# Mutating an antibody Fv against a VOC family protein

The surface this antibody covers, on a VOC family protein from Actinomycetota, is made mostly of strands and the loops between them. It mixes aromatic and methionine side chains with polar and charged ones.

Target: MHFEIPAQDTTRAQKFYKDMFGWEFQPFEGPTEYNMARISESAGAAVFPSEPGAIRVVFDVDDINAGAAKLRDAGGEADDPQPVPSMGWFVTGKDTEGNSIGLWQNDSSAPGPS

Starting Fv: VH: QVQLQESGPGLVKPSETLSLTCTVSGFSVSFRFLHWVRQAPGKGLEWLGVIFEHIPGSYNTPFTSRLTISVDTSKNQFSLKLSSVTAADTAVYYCARNENIPIDHWGQGTLVTVSS VL: EIVLTQSPDFQSVTPKEKVTITCRASQSVDDYLHWYQQKPDQSPKLLIKHASTLESGIPSRFSGSGSGTDFTLTINSLEAEDAATYYCQQTYSSRWTFGQGTKLEIK

Predicted structure:
Amino acid sequence: MHFEIPAQDTTRAQKFYKDMFGWEFQPFEGPTEYNMARISESAGAAVFPSEPGAIRVVFDVDDINAGAAKLRDAGGEADDPQPVPSMGWFVTGKDTEGNSIGLWQNDSSAPGPS
Amino acid sequence: QVQLQESGPGLVKPSETLSLTCTVSGFSVSFRFLHWVRQAPGKGLEWLGVIFEHIPGSYNTPFTSRLTISVDTSKNQFSLKLSSVTAADTAVYYCARNENIPIDHWGQGTLVTVSS
Amino acid sequence: EIVLTQSPDFQSVTPKEKVTITCRASQSVDDYLHWYQQKPDQSPKLLIKHASTLESGIPSRFSGSGSGTDFTLTINSLEAEDAATYYCQQTYSSRWTFGQGTKLEIK
């Protein structure tokens, strides 16, 4: 499980979560700023620059297509799965309340962007 | 009982791909920052890169075009591939991890020699 | 790239002496500066994290100080077993770097 935390000031946000819960963020190289912390045996958190918004929870699934179908059957919304090259598949979705959620399947054979 | 152990060929020919595996015990590769670091004979430590979950690997600048770090969660292993090697890539290669900053556990290291 | 420059590169030391090793960063790394010890033919071992926090199980004769660009590792009463190479490391940027190392040998 992974939490994506939008922040207008990523330094201020990282300090808040460190002071509150001891989360230590390390920056990752990429097209946009993305700071990662391990928060438990089964969860991570990311802080990234964005407009004010809700925290998004990303859930791990064994099968991204089955997960997307199940999300739709449960009354949510799910976009078509998108590949992240050599890493896996991501689905952007919404729960029944309109909250944004994500689904992730690990797949080292995931293709490049189409 | 956190342990990391490197394995792979000790000799690689120039222009080929160096490939190493790190087998871990006492922890899961999931939700851990997993690193490769190397040390040329008689030289200092050089950080190669890190991977965490589904996030694309973060690699040291000289290696962005040649280095891939990957994870096999079913085997509790992670690996290094470094393409197009030269004699300058001869080094002891360490796998390592952190939960919090910084690296807190290291493998014993494995010497890889690049020679024809 | 953040370059870390250690001083000295090498020092011959006598047991029970106070030893000081410095690390200078090319730009501020706040307190994201850490120290490792590497004995011959061994892997590195974490000594000090975040400039001054002693890692669990490390002897209290080791201490660290500094912030920003200037950092110091101190061994207050050197033991023979402290003969090793010492490295500073920064984790402030997405590309982690090590200092070139400081080798301590016992006289």

Numbering runs sequentially along each chain, and binder residues are marked VH or VL. All structures and binding outcomes here are computed predictions, not laboratory measurements. Each trial mutates the parent sequence, meaning the best design so far.

## Trial 1: VH Arg32Tyr

Is the VH Arg32Tyr variant predicted to bind the target worse?

Result: No, better. In CDR-H1, the arginine forms a salt bridge with target Glu41 but lies against the equally positive target Arg38. Tyrosine gives up the bridge, stays against Arg38 and hydrogen-bonds to it, so relief of repulsion probably helps. Elsewhere, VH Glu53 gains a hydrogen bond to target Asn106, VH Pro56 meets target Val84, and VH Val71 meets target Met87. This variant becomes the parent sequence.

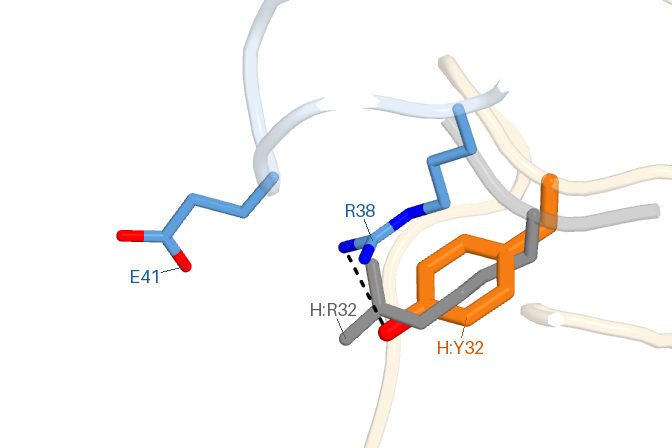
VH Arg32Tyr, with the old side chain gray, the new one orange, and target Arg38 and Glu41 blue. These views use one predicted model apiece and draw its polar contacts as dashes; the description keeps to bonds found in a majority of the models.

## Trial 2: VH Pro56Phe

Would you estimate that VH Pro56Phe strengthens, weakens or preserves binding?

Result: Weakens, by this prediction. This CDR-H2 position trades contact with target Val84 for Phe28, Tyr34 and Met36. That patch suits a ring, but VH His54 comes away from target His2 and Trp104, suggesting that the loop rearranges at a cost. Proline stays.

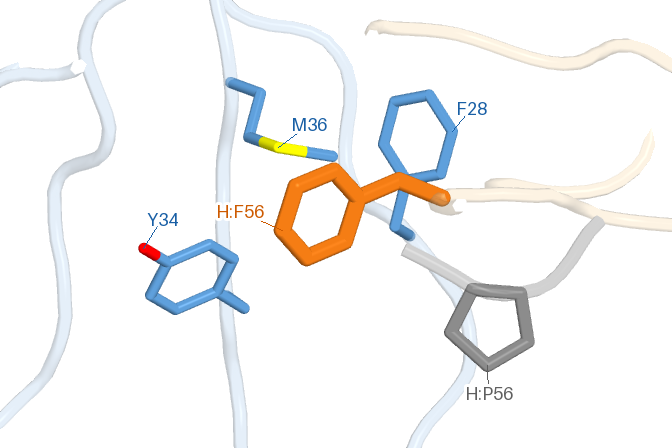
VH Pro56Phe near target Phe28, Tyr34 and Met36, with the old binder overlaid on the new pose.

## Trial 3: VH Phe31Leu

Does VH Phe31Leu give the target a stronger predicted partner than the parent sequence?

Result: No, a far weaker one. The CDR-H1 phenylalanine rests on target Glu41, Ser42 and Ala43, while its backbone hydrogen-bonds to target Arg38. Leucine keeps all but Glu41, and other contacts lapse, including VH Phe52 with target Gly44. A broad, flat ring may seat this loop better, and it is retained.

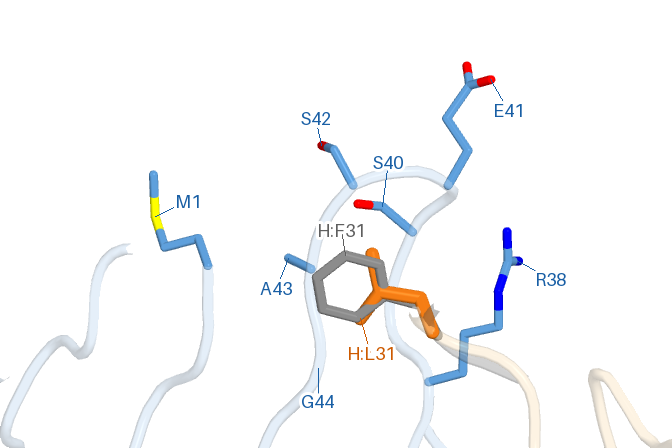
VH Phe31Leu beside target Arg38 and Ser40 through Gly44.

## Trial 4: VH Phe31Thr

Is the VH Phe31Thr version expected to be a better binder than the parent sequence?

Result: No, a much poorer one, and it is dropped. The variant cannot be placed reliably, so its contacts are unknown. Threonine is probably too small to cover target Glu41 through Ala43 as the ring does.

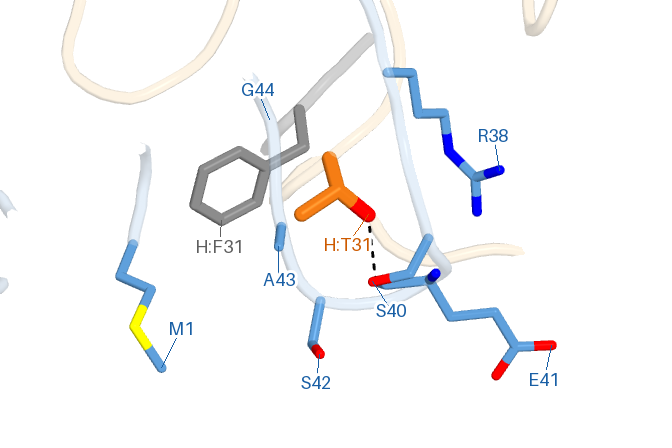
VH Phe31Thr with target Arg38, Glu41, Ser42 and Ala43.

## Trial 5: VL Ser93Val

Is the VL Ser93Val variant expected to bind worse?

Result: Yes, worse, so serine stays. Either residue at this CDR-L3 position only grazes target Pro27. VH Glu53 and Val71 lose their respective contacts with target Asn106 and Met87, but nothing local explains the decline.

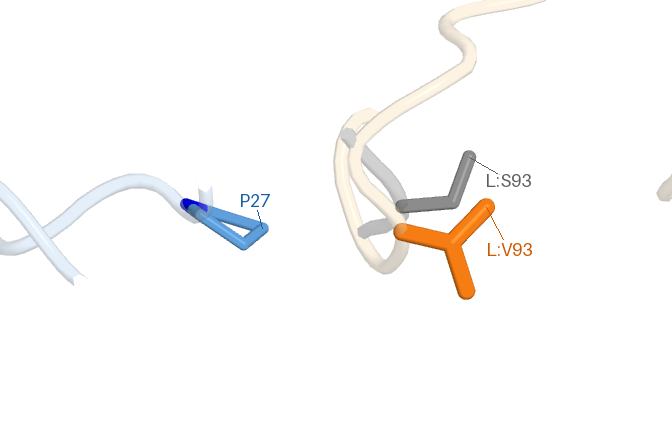
VL Ser93Val next to target Pro27.

## Trial 6: VH Asn98Tyr

What is your best estimate: does VH Asn98Tyr strengthen, weaken or preserve binding?

Result: Weakens it greatly, as modelled. The CDR-H3 asparagine hydrogen-bonds to target Gln26. Tyrosine may be too bulky for that role, though there is no trustworthy structure to check. The parent sequence stands.

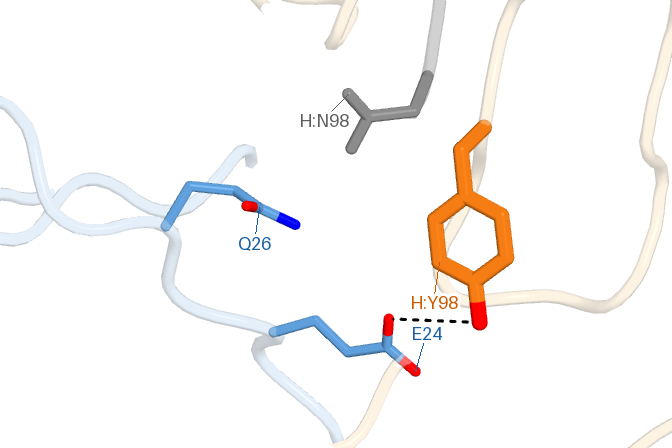
VH Asn98Tyr with target Glu24 and Gln26.

## Trial 7: VH Asn100Tyr

Does the target get a stronger partner from VH Asn100Tyr?

Result: No, a weaker one is predicted, and asparagine stays. In CDR-H3, it only brushes target Glu24, and tyrosine adds just a glancing approach to target Gly22. The contacts with target Asn106 and Met87 lapse again, but the cause of the decline is unclear.

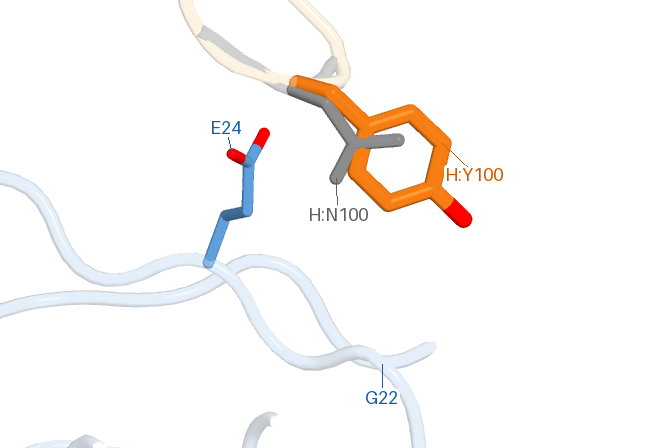
VH Asn100Tyr near target Gly22 and Glu24.

## Trial 8: VH Phe33Val

Is the VH Phe33Val version a better binder than the parent sequence?

Result: No, it is computed to be far poorer and is discarded. This CDR-H1 ring lies across target Gln26, Phe28, Met36 and Ala37. Valine yields no dependable pose; presumably it leaves a gap over this largely nonpolar patch.

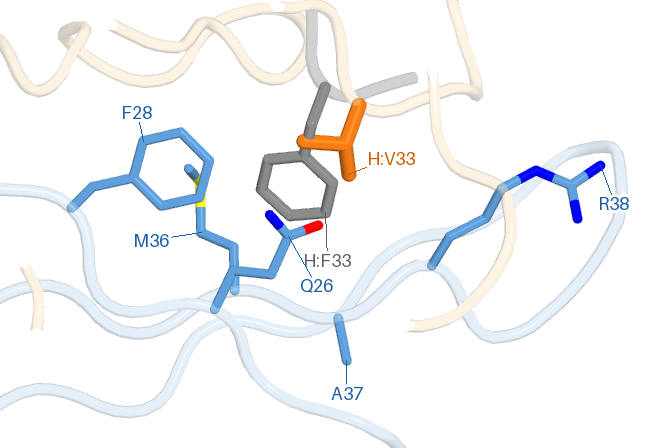
VH Phe33Val with target Gln26, Phe28, Met36, Ala37 and Arg38.

## Trial 9: VH Phe33Leu

Is the VH Phe33Leu variant predicted to bind worse?

Result: Yes, far worse. Leucine reaches farther than valine, yet its placement is also uncertain. Hydrophobicity alone seems unable to replace the ring against target Phe28 and Met36. Phenylalanine remains.

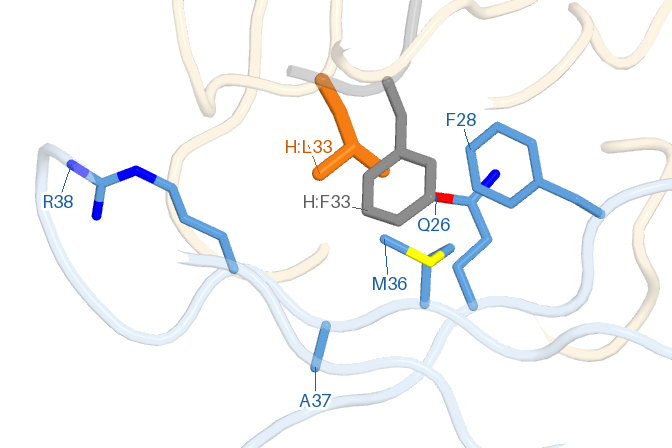
VH Phe33Leu with target Gln26, Phe28 and Met36 through Arg38.

## Trial 10: VH Phe31Asn

Would you expect VH Phe31Asn to strengthen, weaken or preserve binding?

Result: Weakens it sharply, by this prediction. Asparagine keeps the ring's partners and adds hydrogen bonds to the backbone of target Ser40, Glu41 and Ala43. However, VH Phe52 parts from target Arg38 and Gly44. The new bonds may scarcely repay the cost of displacing water, and, as with leucine and threonine, the missing ring is the likely problem. The mutation is not kept.

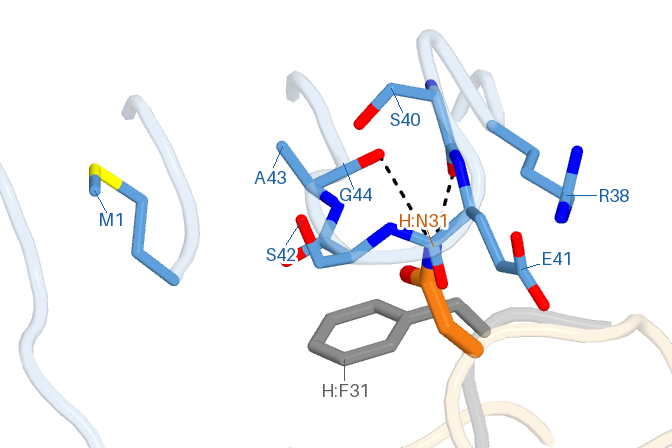
VH Phe31Asn beside target Arg38 and Ser40 through Gly44.

## Trial 11: VH His54Leu

Does VH His54Leu give the target a stronger predicted partner than the parent sequence?

Result: Yes, a stronger partner. The CDR-H2 histidine touches target His2 and Trp104; leucine keeps both and also reaches target Glu4 and Phe90. Its nonpolar side chain plausibly fits this aromatic-rich site better. Neighbouring VH Glu53 now hydrogen-bonds to target His2 and leans on it and Trp104, although VH Val71 leaves target Met87. The mutation joins VH Arg32Tyr in the parent sequence.

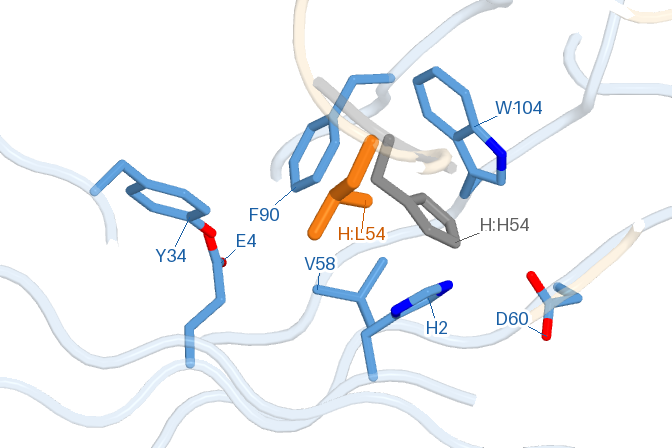
VH His54Leu among target residues including His2, Glu4, Phe90 and Trp104.

## Trial 12: VH Asn98Ser

Is the VH Asn98Ser version modelled as a better binder than the parent sequence?

Result: No, a far poorer one. The shorter serine loses the hydrogen bond to target Gln26, and VH Ile101 loses its backbone bond to target Glu24. New contacts from VH Asn100 to target Glu24, Gln26 and Arg38 apparently do not compensate. Taken with the tyrosine trial, this suggests that asparagine's particular reach matters, and it stays.

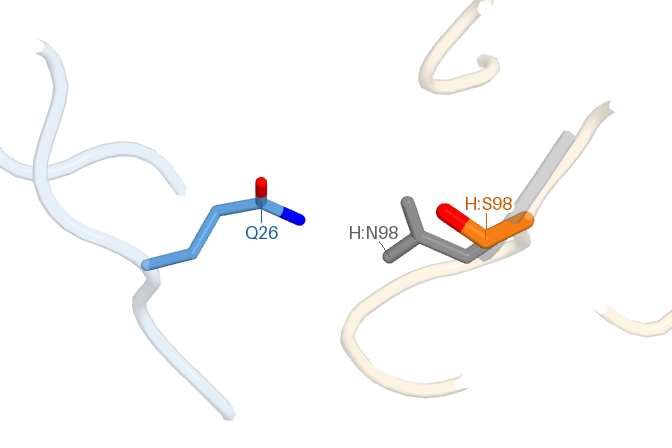
VH Asn98Ser next to target Gln26.

## Trial 13: VL Trp96Lys

Is the VL Trp96Lys variant expected to bind the target worse?

Result: Yes, worse. The CDR-L3 tryptophan presses against target Gln26, whereas lysine only skims Gln26 and Pro27. Adjacent VL Arg95 also loses its salt bridge to target Glu29. A flexible, charged chain probably cannot brace this loop as the indole does. Tryptophan is kept.

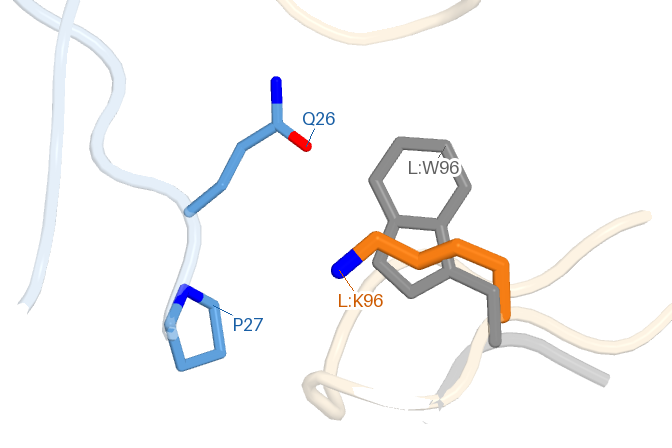
VL Trp96Lys near target Gln26 and Pro27.

## Trial 14: VH Phe33Ile

By your estimate, does VH Phe33Ile strengthen, weaken or preserve binding?

Result: Weakens it severely, as computed. In the current parent sequence, the ring contacts target Arg38 as well as its earlier partners. Isoleucine, like valine and leucine, gives no reliable complex, which points to a need for the ring's size and flatness. The mutation is set aside.

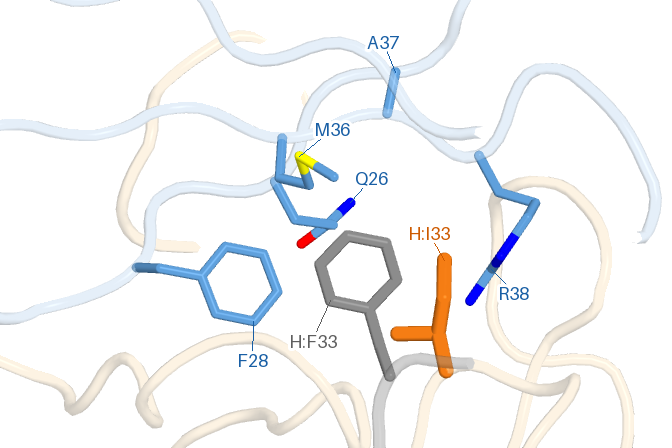
VH Phe33Ile with target Gln26, Phe28, Met36, Ala37 and Arg38.

## Trial 15: VH Ser58His

Does VH Ser58His offer the target a stronger partner?

Result: No, a far weaker one is predicted, so serine remains. In CDR-H2, it tucks against target Phe28 and hydrogen-bonds to the backbone of target Glu29. Histidine may crowd this close approach, but its structure is too uncertain to confirm that.

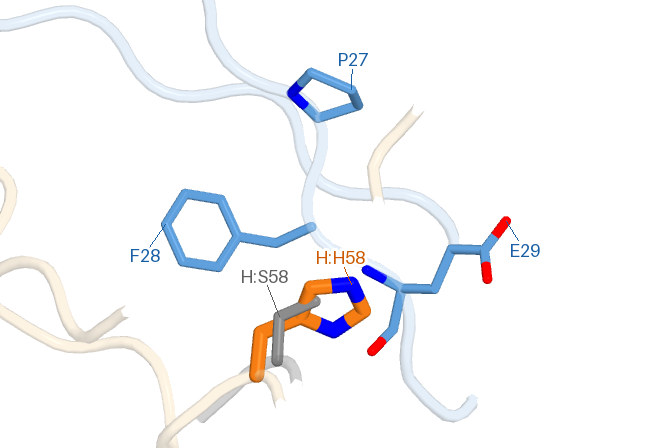
VH Ser58His with target Pro27, Phe28 and Glu29.

## The design with VH Arg32Tyr and VH His54Leu

The best design overall carries these two mutations. It is predicted to bind far better than the starting Fv, with moderate confidence in the modelled interface.

Final Fv: VH: QVQLQESGPGLVKPSETLSLTCTVSGFSVSFYFLHWVRQAPGKGLEWLGVIFELIPGSYNTPFTSRLTISVDTSKNQFSLKLSSVTAADTAVYYCARNENIPIDHWGQGTLVTVSS VL: EIVLTQSPDFQSVTPKEKVTITCRASQSVDDYLHWYQQKPDQSPKLLIKHASTLESGIPSRFSGSGSGTDFTLTINSLEAEDAATYYCQQTYSSRWTFGQGTKLEIK

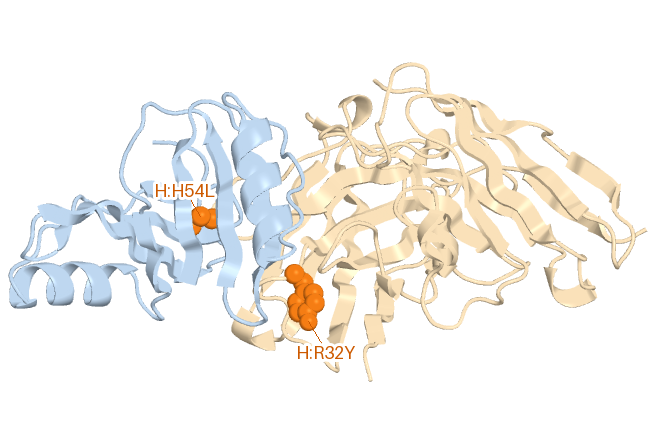
The whole final complex, with the target pale blue, the binder pale orange, and the VH Arg32Tyr and His54Leu side chains as orange spheres.

## What this target wants from a binder

The predictions favor an aromatic CDR-H1: VH Phe31 over target Glu41 through Ala43, VH Tyr32 against target Arg38, and VH Phe33 on the patch around target Phe28 and Met36. In CDR-H2, they favor nonpolar VH Leu54 beside target Phe90 and Trp104, proline at VH 56, and small VH Ser58 at the backbone of target Glu29. Target Gln26 is best served by a hydrogen bond from VH Asn98 and the ring of VL Trp96.

They argue against a positive charge at VH 32, non-aromatic replacements at VH 31, VH 33 or VL 96, a bulkier residue at VH 58, and resizing VH 98. Enlarging the peripheral VL Ser93 or VH Asn100 also lowers predicted binding in the variants tried. Added contacts alone are a poor guide, since the predictions can disfavor a variant that gains some while its neighbours lose theirs.